Student: An isoleucine sits among arginines on a helix of this target, a VapC family toxin from an Actinomycetes type II toxin-antitoxin system. How does the starting minibinder meet it?

Target: MAGRRVAGDGTLVLDSEGLSKLVSGDARARSYLEIARGRRARVVVSAITLTEVLRGGAGDVLVHRVLSRIAIVPVSAEIARAAGELLGATGLSGHRCAIDAVVAATALDLARPVVILTSDPDDLNQLVDEPERPKHERVVVRHV

Starting binder: SKKKKKENKEKILKLLRKVIKKDPGAKQELFDFVDELKEQSPDFEDIVFEAIEEILKDPDLDQEFKDFLFELLLHIED

Co-folded model of the target and the binder:
């Protein structure tokens, strides 16, 4: 598969920071969205990200406008268990990193290639690390 | 270093336009230059994305080029 298009079109995952940058019109975030849409990649957020960005007020209008154009992936019991296993394997604090672990577990279960947009890539890089998988198939974390 | 950043951006743009024109070897030449920038410039991502932003203003980019841009995103993660 190296050097060929992947059978699936791939997935772009936004964490809360990636989503917020897209909502605010950040040029780099918009470029990622345009590139993903151009190759028909799926654009998603984890449902857990909604707890970080929605507050029930008038400011949510712009967030809902963006969310209407992207998929929201539910957090199943299976994803939650996988997130806990990632925390255990990496040694990252479950209290501090629970949300990142859910995002990472979600990304690892999505159609490849997968790119995660975040403003704080360090923990996500550890959580999605797959040293046994060919490098070009790994989940990629991009700073925005 | 502002002059150097601008010169590097212009070279990325030139290479992206060669890819749009489907010049043989242009994709590999672009990947090679991005790899050189990554080792030589702490600003390499900003430079690449500023060039991508400018290219994306063109409404007539074909599907093959859009697929290539996603491959470029995957390539620069390292």
């Amino acid at each position: 598969m190296a050097g060929r298009r992947v059978a699936g079109d791939g997935t772009l995952v936004l964490d809360s920071e990636g989503l917020s940058k897209l909502v605010s019109g950040d040029a780099r975030a918009r470029s990622y969205l345009e590139i993903a849409r151009g190759r028909r990649a799926r654009v998603v957020v984890s449902a857990i990200t909604l707890t970080e960005v929605l507050r029930g007020g008038a400011g949510d209008v712009l967030v809902h406008r963006v969310l209407s154009r992207i998929a929201i992936v539910p957090v199943s019991a299976e994803i939650a268990r996988a997130a806990g296993e990632l925390l255990g394997a990496t040694g990252l604090s479950g209290h501090r990193c629970a949300i990142d672990a859910v995002v990472a577990a979600t990304a690892l279960d999505l159609a490849r290639p997968v790119v995660i947009l975040t403003s704080d890539p360090d923990d996500l890089n550890q959580l999605v690390d797959e040293p046994e998988r060919p490098k070009h198939e790994r989940v990629v974390v991009r700073h925005v | 270093s502002k002059k150097k950043k601008k010169e590097n951006k212009e070279k990325i743009l030139k290479l992206l336009r060669k890819v749009i024109k489907k010049d043989p070897g242009a994709k590999q030449e672009l990947f090679d230059f991005v790899d050189e920038l990554k080792e030589q410039s702490p600003d390499f991502e900003d430079i690449v994305f500023e060039a991508i932003e400018e290219i994306l203003k063109d409404p007539d980019l074909d599907q093959e080029f859009k697929d290539f841009l996603f491959e470029l995103l995957l390539h620069i993660e390292d």

Tutor: None of these binders has been made or assayed, so all structures and outcomes are predictions. That isoleucine, Ile35, is covered by binder Leu69, Phe70 and Leu73 from helix 4. From helix 3, binder Phe49 lies against target Arg28, Ser31 and Tyr32, and binder Asp46 forms a salt bridge with that arginine. Each candidate is compared with the reference, the best design so far.

Student: What does E45K/D67L/I76V do to the binder?

Tutor: It is inferior by the score. Binder Ile76 originally touches target Arg142, while the two acids lie near target arginines. The candidate cannot be placed reliably, so the loss of negative charge is only a possible cause.

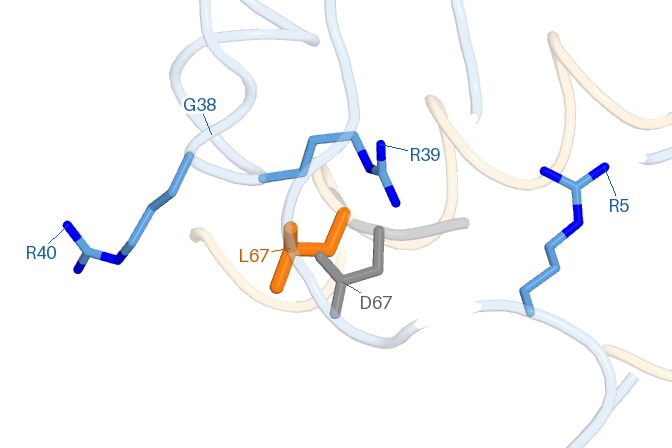
D67L beside target Arg39 and Arg40, with the old side chain gray, the new one orange and target residues blue. Only one of the repeated predictions is pictured each time, with dashes for its possible hydrogen bonds; the text follows the consensus of the predictions, so the two can differ.

Student: And E45V/F49L/D67E?

Tutor: This is predicted to be deleterious. Leucine may cover target Arg28, Ser31 and Tyr32 less well than the broad ring of binder Phe49, but three swaps and an uncertain pose leave that open.

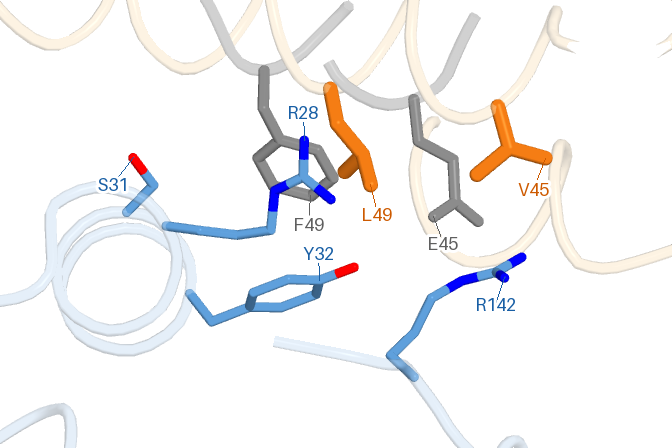
F49L and E45V with target Arg28, Ser31, Tyr32 and Arg142.

Student: How about D67N/E71V/L73V?

Tutor: It is less likely to bind, by the model. Binder Leu73 reaches target Tyr32 and Ile35, and valine is both shorter and less suited to helices. That may matter, though no dependable pose shows it.

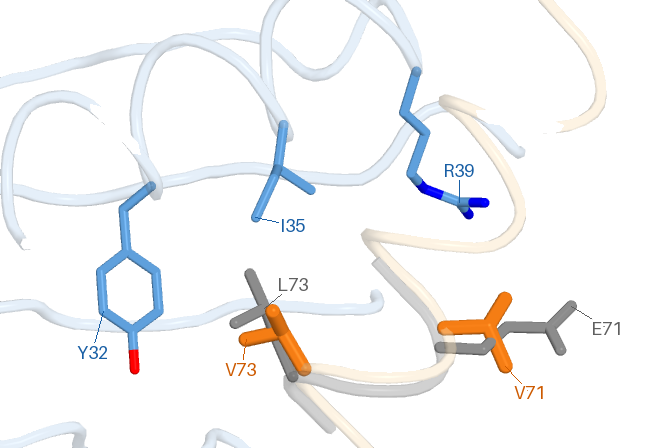
L73V and E71V with target Tyr32, Ile35 and Arg39.

Student: What about I52M alone?

Tutor: The candidate is inferior by the score. Binder Ile52, on helix 3, only grazes target Ser31 and Ile35, and the methionine version has no clear placement, so the contacts don't explain this.

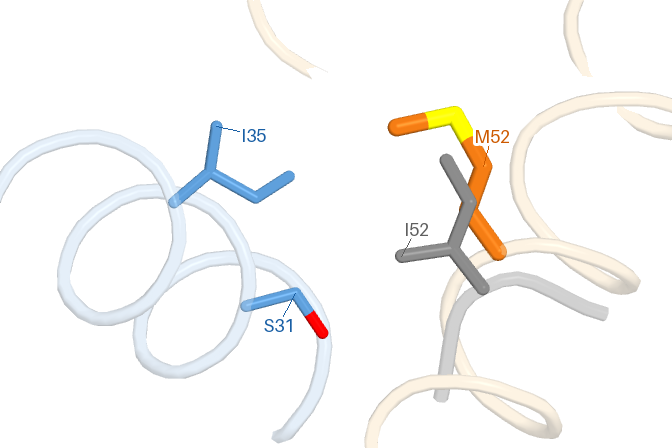
I52M near target Ser31 and Ile35.

Student: And E53S/L56V/L69F?

Tutor: Together they are predicted to be deleterious. In the reference, binder Glu53 touches target Ala27, binder Leu56 meets target Ser31 and Glu34, and binder Leu69 rests on target Ile35. Resizing all three may spoil the fit, but the new arrangement is uncertain.

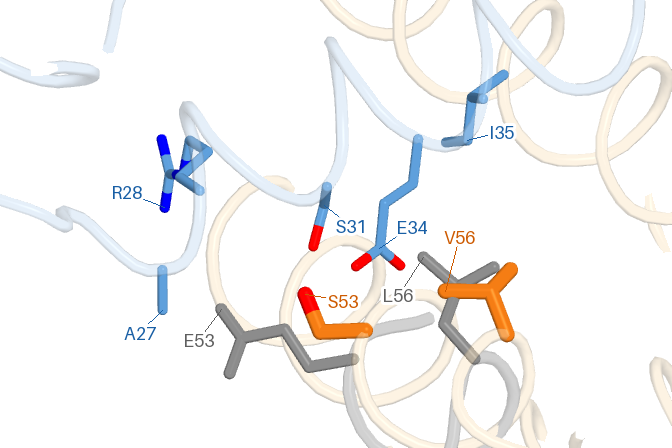
E53S and L56V, overlaid on the reference pose, with target Ala27, Ser31 and Glu34.

Student: What happens with E45W/L69V/F70M?

Tutor: By the model, it is less likely to bind, so the starting design remains the reference. Both helix 4 swaps alter side chains covering target Ile35, while tryptophan replaces an acid near target Arg28. With no trustworthy pose, none can be singled out.

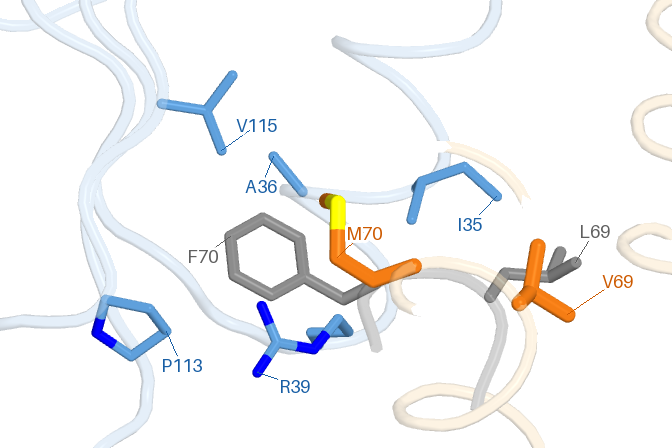
F70M and L69V with target Ile35, Arg39 and Pro113.

Student: What about E77Q?

Tutor: It is superior by the score and becomes the reference. Binder Glu77, at the end of helix 4, only brushes target Lys135 and Arg142, whereas glutamine settles against target Val140. A neutral amide probably sits more easily than a charge beside that hydrophobic strand residue.

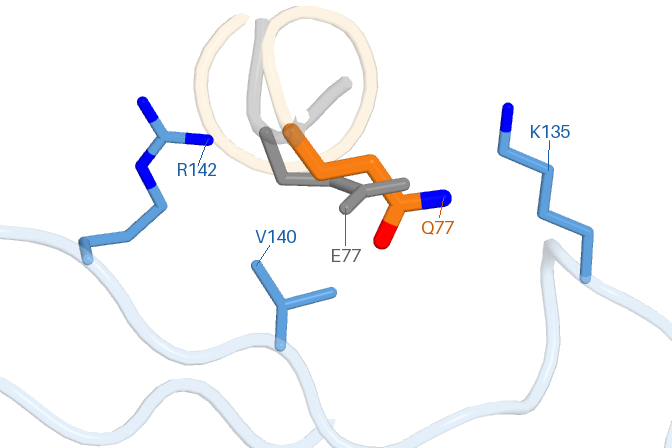
E77Q with target Lys135, Val140 and Arg142.

Student: And K66Y?

Tutor: This is predicted to be strongly beneficial, and it is kept. Binder Lys66 on helix 4 touches only target Gly38, while tyrosine also covers target Ile35 and Arg39. Glycine has no side chain, which plausibly leaves room for a flat ring. Binder Gln63 also moves its hydrogen bond from the backbone of target Gly38 to that of Arg39, and binder Asp67 gains a salt bridge to that arginine.

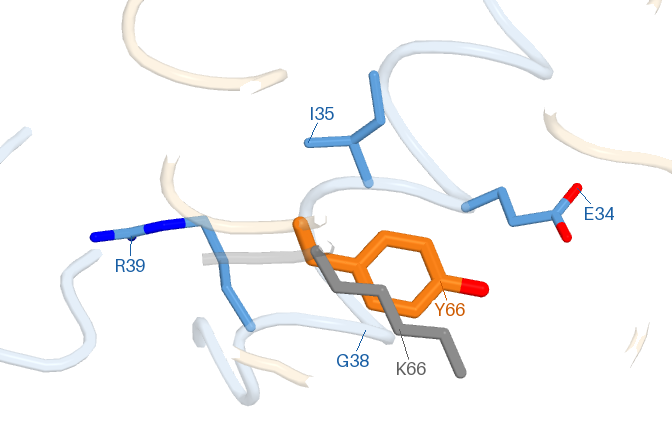
K66Y with target Ile35, Gly38 and Arg39.

Student: How does F49L/F70L/L73P fare?

Tutor: It is far inferior by the score. The binder shifts, its residue 49 leaves target Arg28 and Tyr32, and its Glu45 and Asp46 lose their salt bridges to that arginine. Proline lacks the backbone amide hydrogen a helix needs, so it may distort helix 4, though its effect isn't isolated.

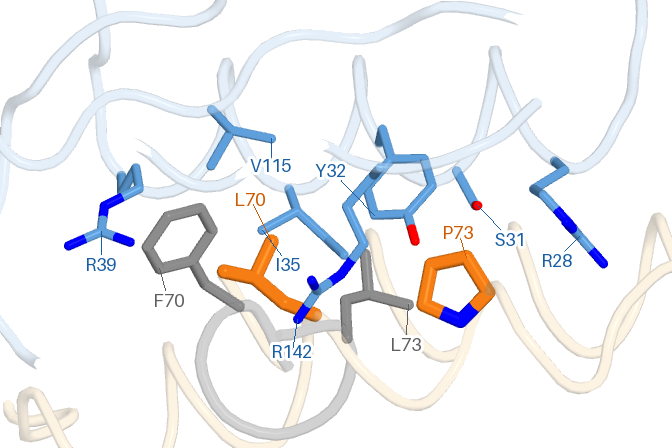
F70L and L73P with target Arg28, Tyr32, Ile35 and Val115.

Student: And E53G/F70L/H75Y?

Tutor: This candidate is more likely to bind, by the model, and all three swaps carry forward. Binder residue 70 keeps target Arg39 but trades target Pro113 and Val115 for Tyr32, while binder Leu74 gains target Val115 and Val140. Binder Gly53 and Tyr75 make little or no contact, so repacking around the smaller leucine is a plausible but unproven cause.

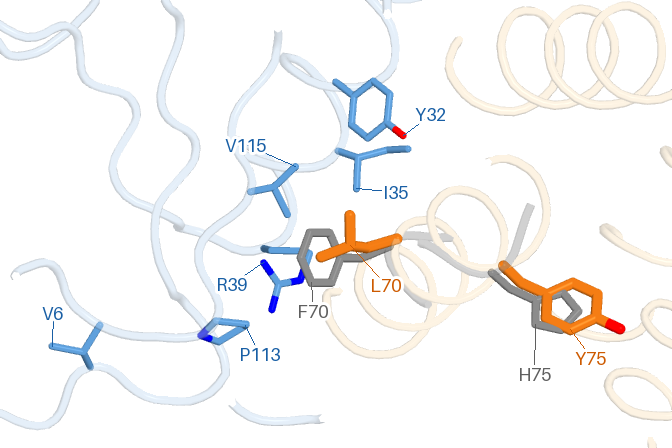
F70L and H75Y with target Tyr32, Arg39, Pro113 and Val115.

Student: What does F49T do?

Tutor: It is predicted to be deleterious. Threonine keeps contact with target Arg28 but loses Ser31 and Tyr32, and binder Tyr66 slips off target Ile35. A small polar side chain seems unable to span the surface the ring covers.

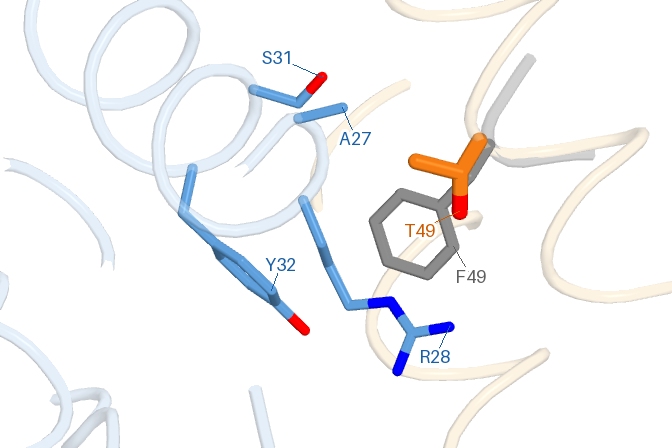
F49T with target Arg28, Ser31 and Tyr32.

Student: And D78E?

Tutor: That is predicted to be neutral, and the reference stands. The binder's terminal Asp78 has a salt bridge with target Arg142, which glutamate hardly contacts. This suggests the bridge contributes little, as is common for exposed ion pairs.

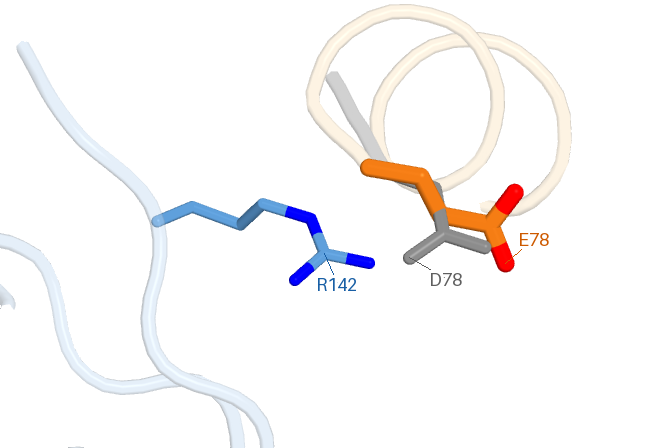
D78E beside target Arg142.

Student: What about K4E/E10Q/Q63I?

Tutor: It is about level by the score and isn't adopted. The first two swaps lie on helix 1, with no steady target contact. Binder Ile63 loses glutamine's hydrogen bond to the backbone of target Arg39 but still leans on that residue, so the bond appears dispensable.

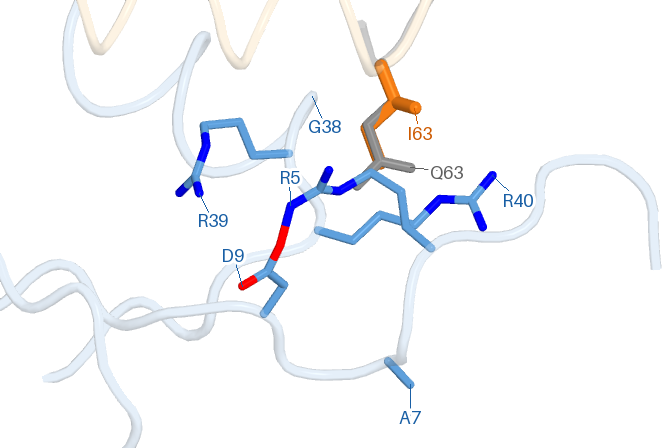
Q63I with target Gly38, Arg39 and Arg40.

Student: And F49W/L69M/L70Q?

Tutor: The model makes it less likely to bind. Tryptophan and methionine keep their predecessors' partners, but binder Gln70 loses target Tyr32, and binder Leu74 loses target Val140. A polar amide in this hydrophobic cluster may be costly, although the other swaps could contribute.

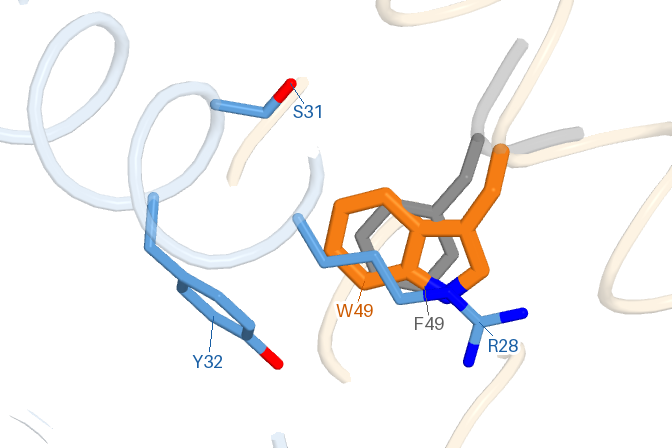
F49W with target Arg28, Ser31 and Tyr32.

Student: How about E45S/F49K/D78E?

Tutor: It is predicted to be strongly deleterious, and no reliable pose emerges. Serine removes an acid paired with target Arg28, and lysine puts a positive charge where a ring lay against that arginine. Since D78E alone is about neutral, these two are the likelier causes.

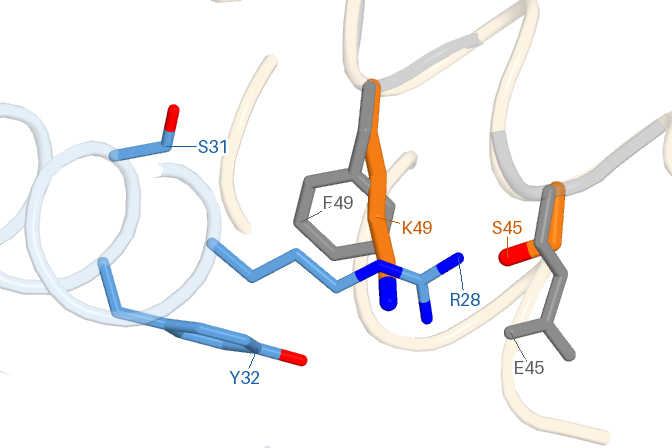
F49K and E45S, overlaid on the reference pose, with target Arg28, Ser31 and Tyr32.

Student: What does Y66F do?

Tutor: The candidate is about as likely to bind, by the model, so tyrosine stays. Phenylalanine still covers target Ile35 and Gly38 and also touches Arg39. This suggests that the ring matters here and the hydroxyl adds little.

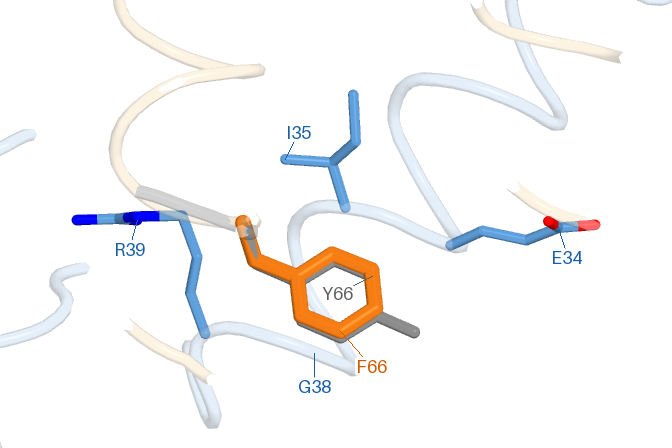
Y66F with target Ile35, Gly38 and Arg39.

Student: And Q77T?

Tutor: It is predicted to be neutral and isn't kept. In the current reference, binder Gln77 hydrogen-bonds to target Tyr32 and the backbone of target His143. Threonine bonds to target Arg142 instead, which may compensate.

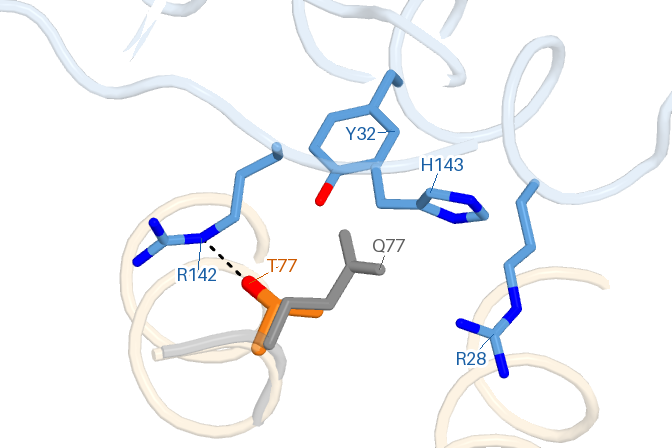
Q77T with target Tyr32, Arg142 and His143.

Student: What about L74W?

Tutor: By the score, it is far inferior. Binder Leu74 nestles against target Val115, Val140 and Arg142. Tryptophan keeps only Val140 of these and reaches target His136, while binder Leu70 and Gln77 lose their packing against target Tyr32. The large ring probably doesn't fit and unsettles its neighbors.

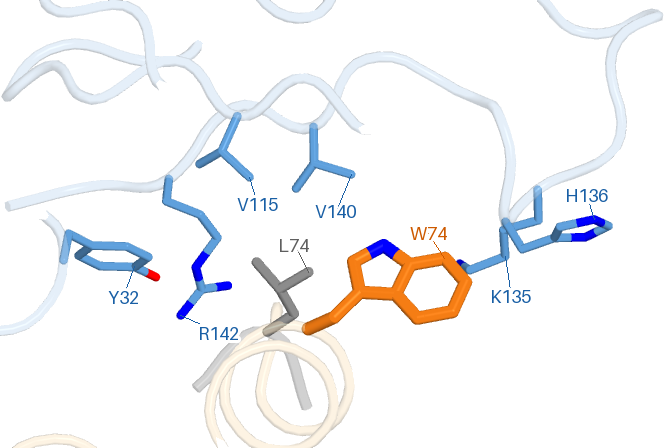
L74W with target Tyr32, Val115, His136, Val140 and Arg142.

Student: And L56R?

Tutor: It is predicted to be deleterious. Arginine gains a salt bridge with target Glu34 but gives up leucine's contacts with target Ser31 and Ile35. The ion pair apparently doesn't repay the lost packing.

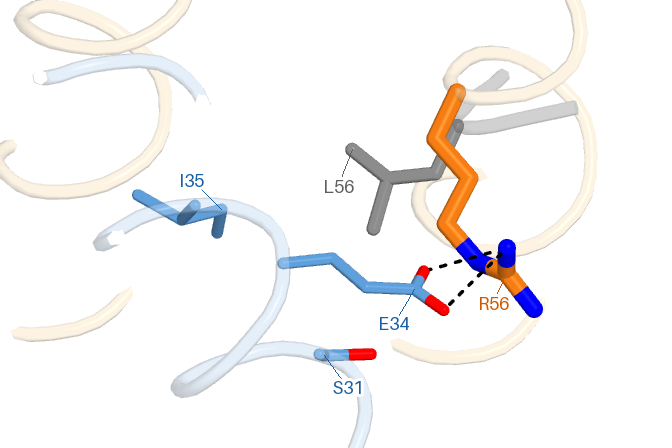
L56R with target Ser31, Glu34 and Ile35.

Student: Which design is best overall?

Tutor: The one carrying E53G/K66Y/F70L/H75Y/E77Q. It is far superior to the start by the score, and its interface is predicted with confidence.

Final binder: SKKKKKENKEKILKLLRKVIKKDPGAKQELFDFVDELKEQSPDFEDIVFEAIGEILKDPDLDQEFYDFLLELLLYIQD

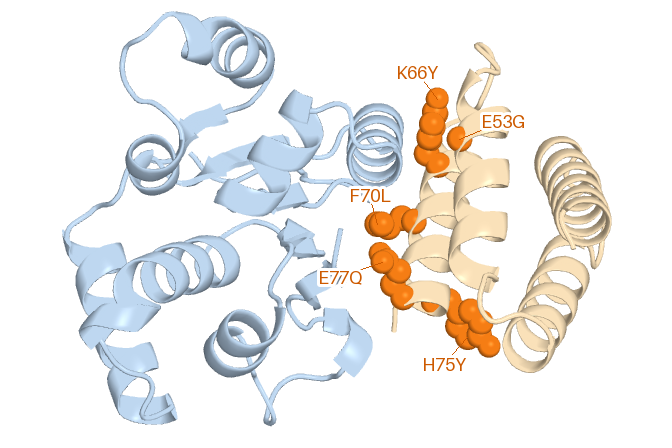
The final complex, with the target pale blue, the binder pale orange and side chains that differ from the start as orange spheres.

Student: So what does this target want from a binder?

Tutor: The predictions favor a close-fitting hydrophobic face over target Tyr32 and Ile35, supplied here by binder leucines 56, 69, 70 and 73, with binder Leu74 against target Val115 and Val140. They favor a ring on either side: tyrosine or phenylalanine at binder position 66 over target Gly38, and phenylalanine at binder position 49 across target Arg28, Ser31 and Tyr32.

At the rim, they favor a neutral polar side chain at binder position 77. Binder Glu45 and Asp46 pair with target Arg28, and binder Asp67 with target Arg39, though no single swap establishes their worth. Binder positions 63 and 78 appear more forgiving.

On the binder, the predictions argue against tryptophan at 74, a small polar residue at 49 and arginine at 56. Less certainly, because these come with other swaps, they also disfavor lysine at 49, glutamine at 70 and proline within helix 4.